Designing a minibinder for a Mesorhizobium BppU N-terminal domain-containing protein

The target, possibly a single domain of the full protein, is: MAVTDFEMYAGDTKIVLVIVRDENNALVDITGWTFRWRLAKNVKSSPLVSKATGSGIQLTDPSNGEFEVTISAADTDGFKGGVYYHEAEGVSFAGSVATVVTGAVTIKPTLIRNA

The starting minibinder is: NRAAIIVSRGGLVALIVHHDDEDEPPDVPRVTVYLFPYDPDDKNGASERAAIRRAEALIRRLFQ

Predicted starting complex, target first:
Amino acid sequence: MAVTDFEMYAGDTKIVLVIVRDENNALVDITGWTFRWRLAKNVKSSPLVSKATGSGIQLTDPSNGEFEVTISAADTDGFKGGVYYHEAEGVSFAGSVATVVTGAVTIKPTLIRNA
Amino acid sequence: NRAAIIVSRGGLVALIVHHDDEDEPPDVPRVTVYLFPYDPDDKNGASERAAIRRAEALIRRLFQ
Repeated sequence: MAVTDFEMYAGDTKIVLVIVRDENNALVDITGWTFRWRLAKNVKSSPLVSKATGSGIQLTDPSNGEFEVTISAADTDGFKGGVYYHEAEGVSFAGSVATVVTGAVTIKPTLIRNA
Repeated sequence: NRAAIIVSRGGLVALIVHHDDEDEPPDVPRVTVYLFPYDPDDKNGASERAAIRRAEALIRRLFQ
């Protein structure tokens, strides 16, 4: 199911901001957690772009559950216009696993090619 | 706002909420994830179903 849908031009920089809370709406301390993010043409396809904690994913305020995924200009430079899919997975300090982001990314071609 | 419940293999149910109620076109997608633990070793799946029900209850409170 696509929940986190957004649009971007190929070659844009884009940031996805994520806040993690528990079932009581309390902010979760994600210190020591790891995350992976992937962008692909189809949900089951090999990823075209991959990010991980320390490489494109930053725990911006881990004691308050906040992390960011950065999609760099080079990641999508030259992509054909169309609908792509993205997903992120987190692994807690204790080893529990959750999908934390899922959705579609509509990539728009640019009239000015980004190198 | 959009929301989905995803059951993950590692003992967490995630309620993923995408916030799209901005006055300006957003250039930073904002997501809140609510995590509901369950016991993945519960052979009858009762712990998993209970976590899904808790997530559904939270949806009702958030989106009345």

The site consists mostly of target strands. Binder strand 3 runs alongside target residues L17 to E23, joined to them by backbone hydrogen bonds, while binder strands 1 and 2 meet the target's N-terminus and its stretch from S96 to V101. All structures and outcomes here are computed predictions, with no assay behind them. Each candidate makes one substitution in the binder and is compared with the running best, which at first is the starting design.

1. True or false: R9F strengthens binding to the target. False; predicted binding gets far weaker. Binder R9 sits in a loop and has no stable contact with the target, yet with phenylalanine there the complex cannot be placed reliably. The contacts do not explain the loss, though trading a charged loop residue for an oily ring might disturb the binder itself.

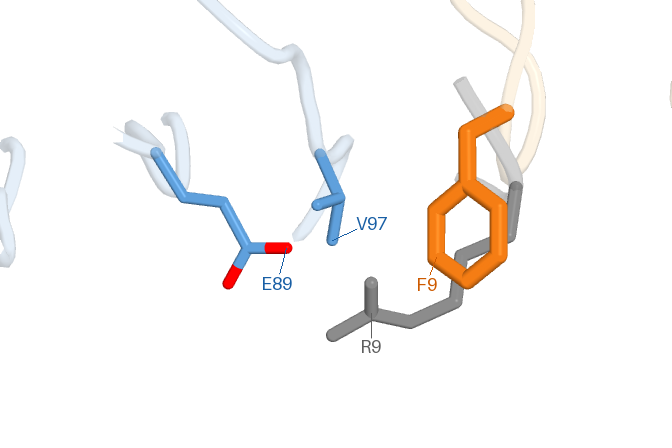
R9F, laid onto the earlier design's pose near target E89 and V97, with the old side chain gray, the new one orange and target residues blue. These views use one predicted model apiece and draw its polar contacts as dashes; only those that persist from model to model count as bonds in the text.

2. Is L35R good or bad for binding? Very bad, by prediction. Binder L35, on strand 3, rests against target V20 and W33 while its backbone hydrogen-bonds to target R21 and E23. With arginine, no dependable binding arrangement emerges. A long, charged side chain is probably a poor match for the nonpolar patch that leucine covers.

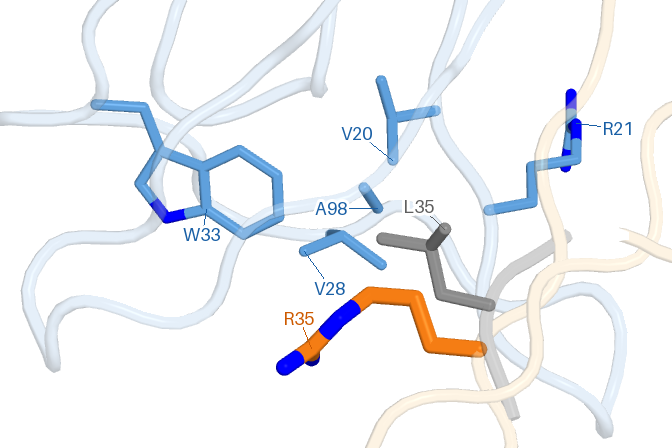
L35R with target V20, R21, V28, W33 and A98.

3. Does the A3P variant hold on to the target more tightly? Seemingly not; its predicted grip loosens. Alanine and proline alike only graze target V3, but the rest of binder strand 1 shifts. Binder A4 leaves target V3 as I5 takes its place, and binder I6 and S8 lose target T99. A new hydrogen bond from binder Y34 to target N25 does not compensate. Proline's constrained backbone may unsettle the strand.

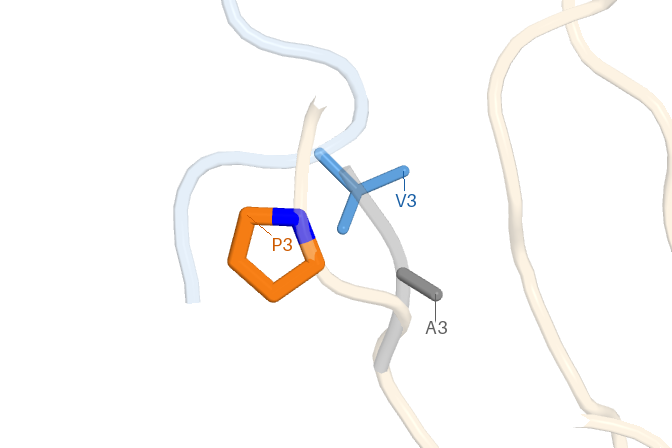
A3P beside target V3, with the old binder laid onto the new pose.

4. True or false: A3R tightens the complex. False; modelled binding is far weaker. Arginine does lie against target V3, which alanine hardly reaches. But binder A4, I6 and S8 lose the same contacts as with proline, while binder I5 and V7 take up target V3 and T99. Since such different substitutions cause a similar rearrangement, small alanine probably helps keep strand 1 properly seated.

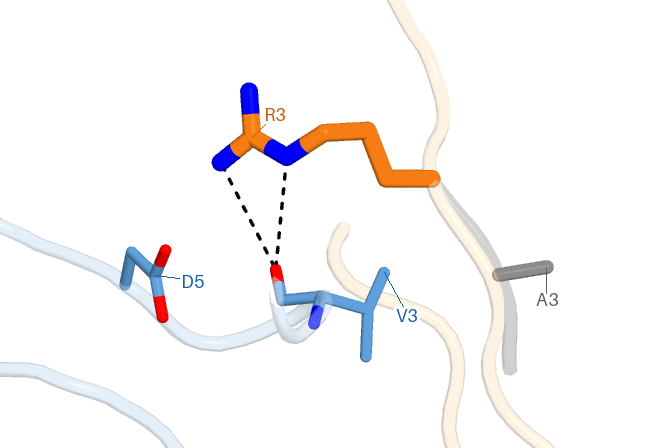
A3R with target V3 and D5, the old binder laid onto the new pose.

5. Would V28F be good or bad for binding? Neither, as computed. Binder V28, on strand 3, leans on target I15, and phenylalanine does the same without changing other contacts. Extra hydrophobic bulk appears to buy nothing here, and valine stays.

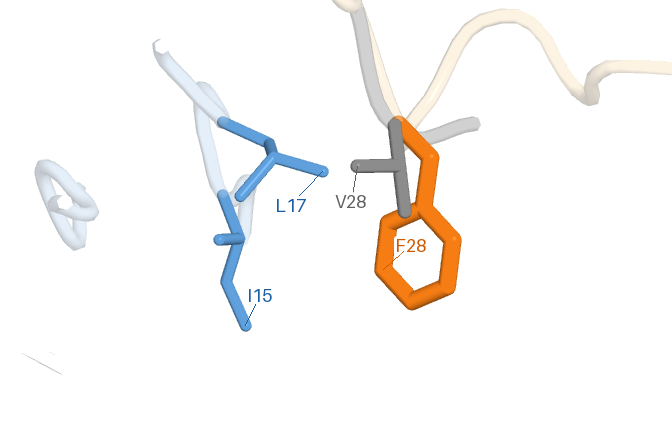
V28F with target I15 and L17.

6. Does the I16F variant grip the target more firmly? Seemingly not; its predicted hold is far looser. Binder I16, on strand 2, nestles against target T99, V100 and V101. With phenylalanine, the modelled binder finds no convincing position. Both residues are hydrophobic, so the likely problem is shape: a broad, rigid ring may not fit where branched isoleucine does.

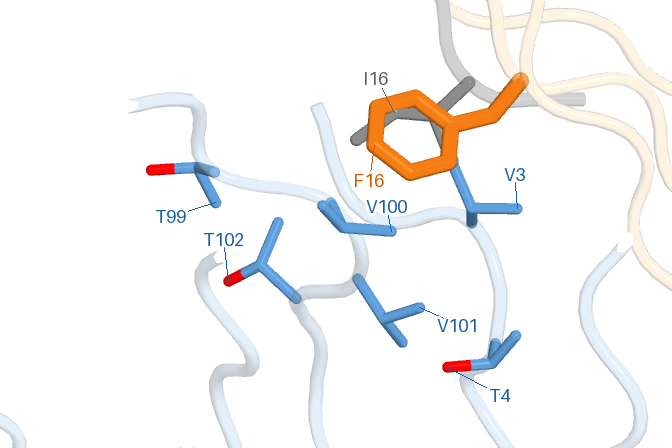
I16F among target V3, T4, T99, V100, V101 and T102.

7. True or false: F36H strengthens binding. False; predicted binding is essentially unchanged. On binder strand 3, histidine lies against target E23 just as phenylalanine does. Binder R54 adds packing against that glutamate, while binder I16 loses touch with target V101. A more polar ring seems acceptable beside the acidic residue, but it is not adopted.

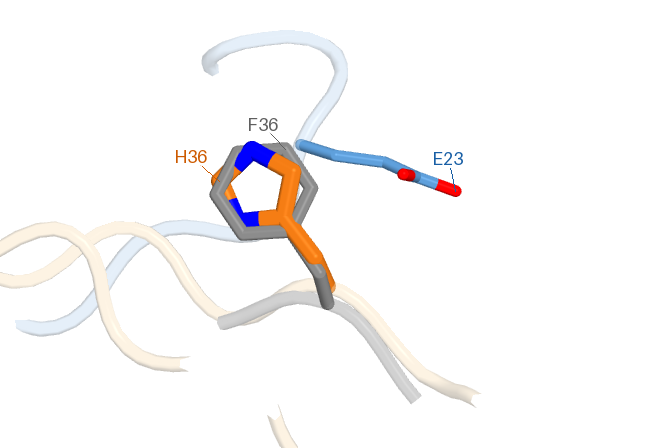
F36H beside target E23.

8. Good or bad for binding: L12F? Neither, according to the prediction. Binder L12, on strand 2, covers target S96 and A98. Phenylalanine keeps both and also reaches target W33. There seems to be room for a ring, but an added contact need not mean a better design, and leucine remains.

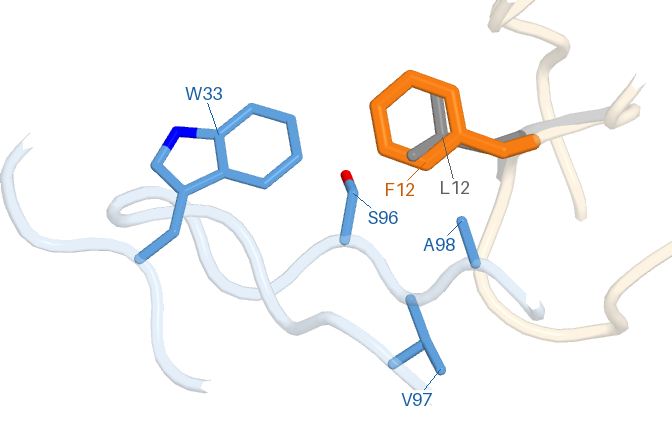
L12F with target W33, S96, V97 and A98.

9. Does the F36Y variant hold the target more tightly? Seemingly not; its modelled grip stays similar. Tyrosine preserves the contact with target E23. Binder P37 now touches that glutamate too, while binder R54 loses its salt bridge to it. All three rings seen at position 36 serve about equally, so the running best keeps phenylalanine.

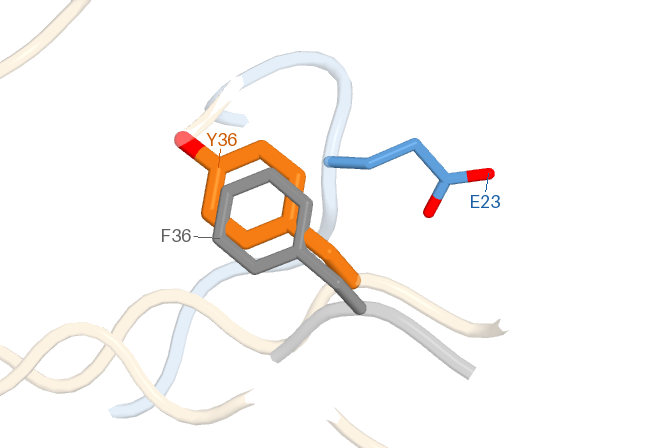
F36Y beside target E23.

10. True or false: V33A improves binding. False; computed binding hardly moves. Like valine, alanine on binder strand 3 makes backbone hydrogen bonds with target I19 and R21 and touches target V100. Elsewhere, binder D27 gains a salt bridge with target K14. The backbone may do most of the work at position 33, and the substitution is left behind.

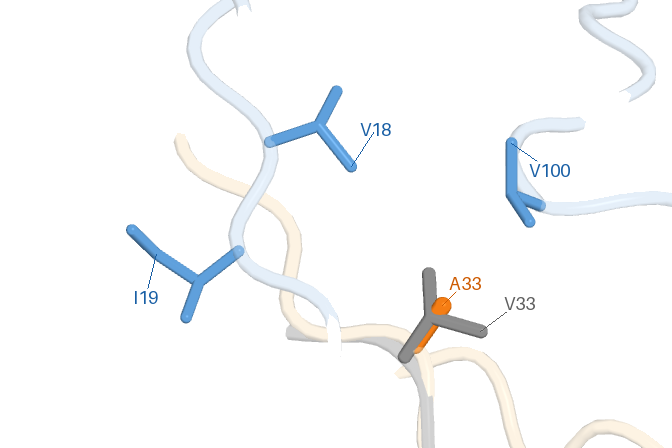
V33A with target V18, I19 and V100.

11. Is V28R good or bad for binding? Good, by prediction, and this candidate becomes the running best. Arginine lies against target I15, as valine does, so the contact changes are among its neighbors. The backbone of binder P26 gains a hydrogen bond to target K14, and binder D27 pairs backbone to backbone with target I15, although binder P29 stops touching target K14. The gain plausibly comes from extending the strand pairing. Phenylalanine brings no such extension, so size alone is an unlikely cause, and the contacts leave open why arginine does.

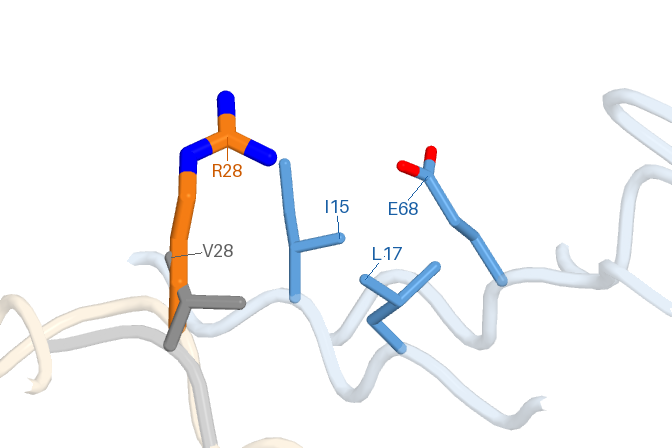
V28R with target I15, L17 and E68.

12. With R28 in place, does the P29I variant hold on more tightly? Seemingly yes; its predicted grip firms up, and the running best now carries V28R+P29I. Isoleucine keeps proline's packing against target F6 and V16 and its backbone hydrogen bond with target L17, and it adds one with target I15. Proline lacks the backbone NH needed to donate such a bond, which probably explains the gain. Elsewhere, binder I16 picks up target V3, while binder R30 and V31 lose their packing against target L17 and T4, respectively.

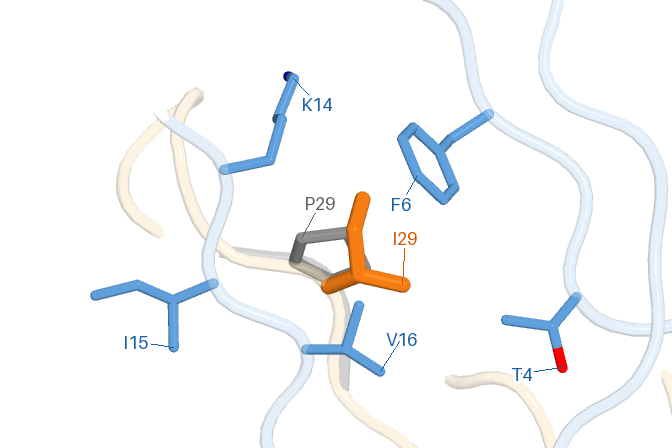
P29I with target T4, F6, K14, I15 and V16.

13. True or false: H18L strengthens binding. False; predicted binding gets weaker. Binder H18, on strand 2, hydrogen-bonds to the backbone of target V3 and rests against target V3 and T4. Leucine retains only the T4 contact. Binder strand 1 also rearranges, giving up R2's salt bridge to target D5 and the packing of A4 and I6. New contacts from binder A3, V7 and R30 do not make up the difference. Histidine's polar ring probably secures the target's N-terminus in a way leucine cannot.

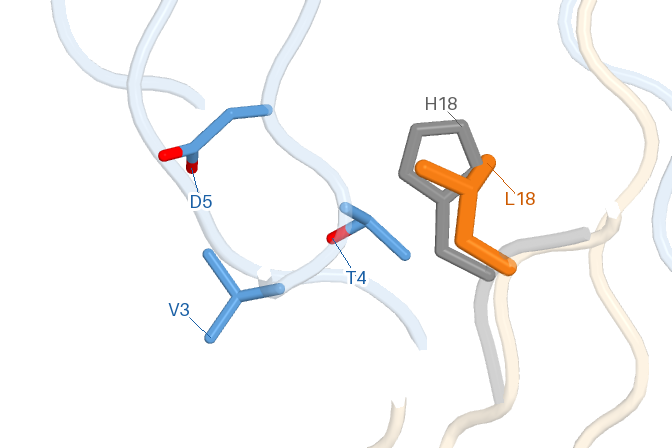
H18L with target V3, T4 and D5.

14. Good or bad for binding: L58F? Neither, as modelled. From the binder's helix, L58 only brushes target E23, whereas phenylalanine settles against target E23 and N25. Binder Y34 loses target N25, however. Farther off, binder G10 switches its backbone hydrogen bond from target S96 to V97, and binder I6 reaches target T102. These exchanges seem to cancel, and leucine stays.

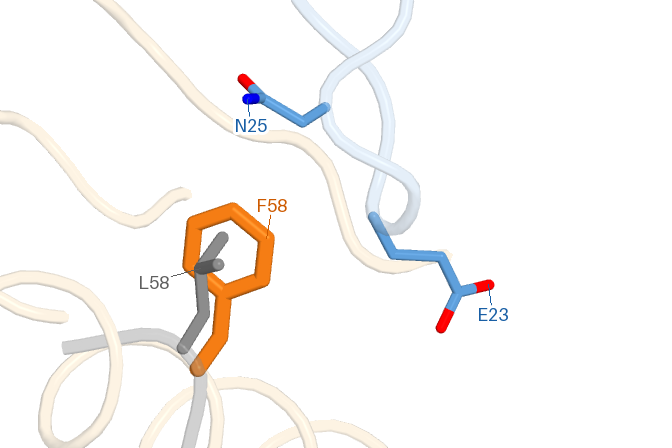
L58F with target E23 and N25.

15. Does the D27L variant cling to the target more tightly? Seemingly not; its computed grip is much the same. Binder D27 lies in the loop leading into strand 3 and hydrogen-bonds backbone to backbone with target I15. Leucine preserves that bond and adds contact with target T13. The backbone seems to matter more than the side chain here, and aspartate is retained.

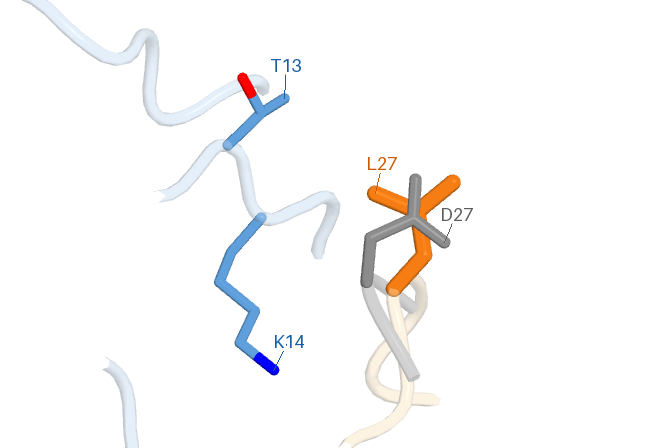
D27L with target T13 and K14.

16. True or false: L35E improves binding. False; it is predicted to weaken it. Glutamate keeps leucine's contacts with target V20 and W33 and the backbone bonds to target R21 and E23. However, binder I6 loses target T99, and binder G10 and L12 lose target S96. Both charges fare worse than leucine at position 35, which suggests a cost for putting any charged group against this nonpolar patch.

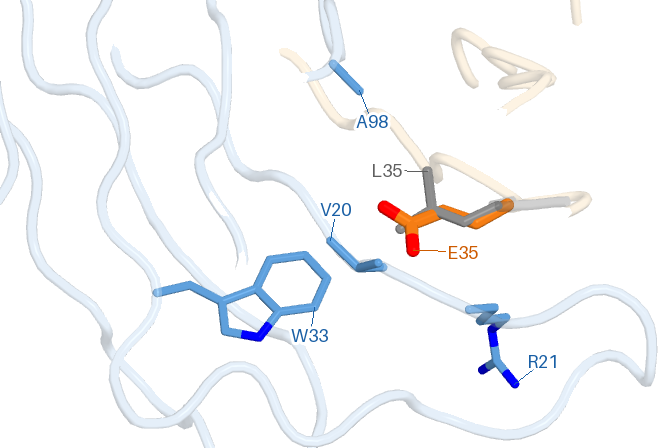
L35E with target V20, R21, W33 and A98.

17. Is V31T good or bad for binding? Neither, the prediction says. Threonine on binder strand 3 keeps valine's backbone bonds with target L17 and I19, adds a hydrogen bond to target T4 and touches target V18. Binder T32 and V33 gain packing against target I19 and V20, respectively, while binder I29 loses target V16. The new hydrogen bond may only repay the cost of taking a hydroxyl out of water, so valine stays.

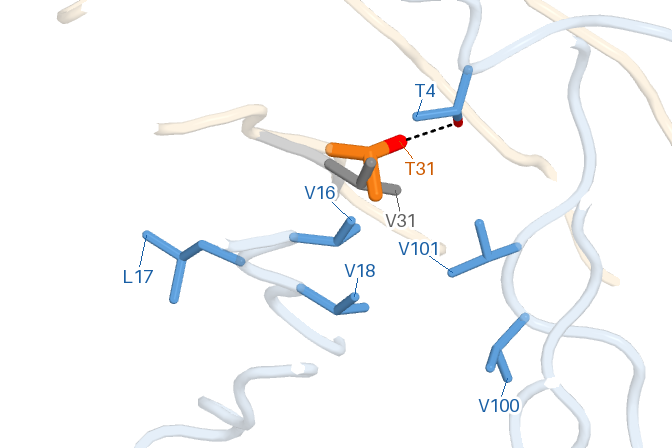
V31T with target T4, V16, L17, V18, V100 and V101.

18. Does the R2N variant hold on to the target more tightly? Seemingly not; its predicted grip stays similar. Binder R2, on strand 1, forms a salt bridge with target D5, whereas asparagine merely skims target V3. That charge pair appears to contribute little, perhaps because water competes for it. The running best keeps arginine.

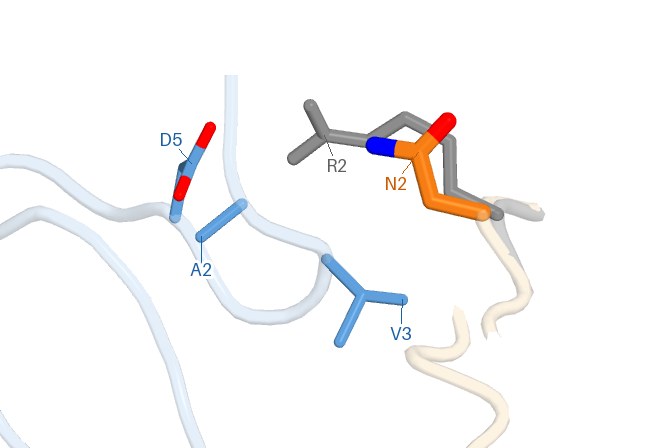
R2N with target A2, V3 and D5.

The best design overall is V28R+P29I, with a confidently modelled interface and predicted binding far better than at the start. Its sequence is: NRAAIIVSRGGLVALIVHHDDEDEPPDRIRVTVYLFPYDPDDKNGASERAAIRRAEALIRRLFQ

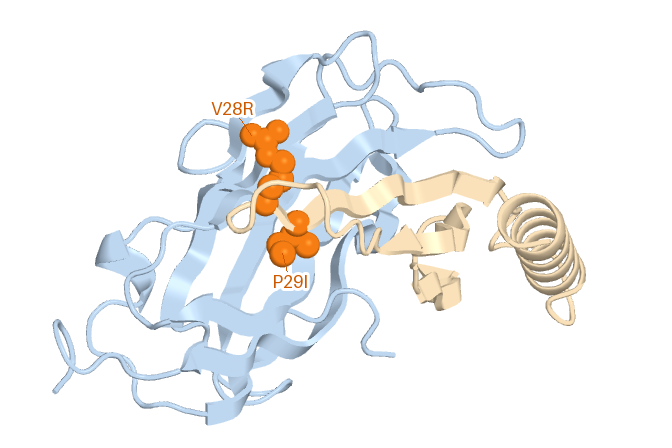
The final complex, with the target pale blue, the binder pale orange and the side chains that differ from the start as orange spheres.

So what does this target want from a binder? The predictions favor a long run of backbone pairing along target I15 to E23, supplied by binder positions 27, 29, 31, 33 and 35. Arginine at binder position 28 accompanies the extension of that pairing, and position 29 does better with isoleucine, which offers both a backbone NH and a hydrophobic side chain, than with proline.

Around that strand, the predictions favor leucine at binder position 35 against target V20 and W33, isoleucine at 16 against target T99 and V100, and histidine at 18 to hydrogen-bond with target V3. They also favor keeping alanine at 3 and arginine at 9, although neither makes much contact. Binder positions 2, 12, 27, 31, 33, 36 and 58 tolerate the substitutions tried without a clear gain. The changes they argue against are a charge at 35, phenylalanine at 9 or 16, leucine at 18, and proline or arginine at 3.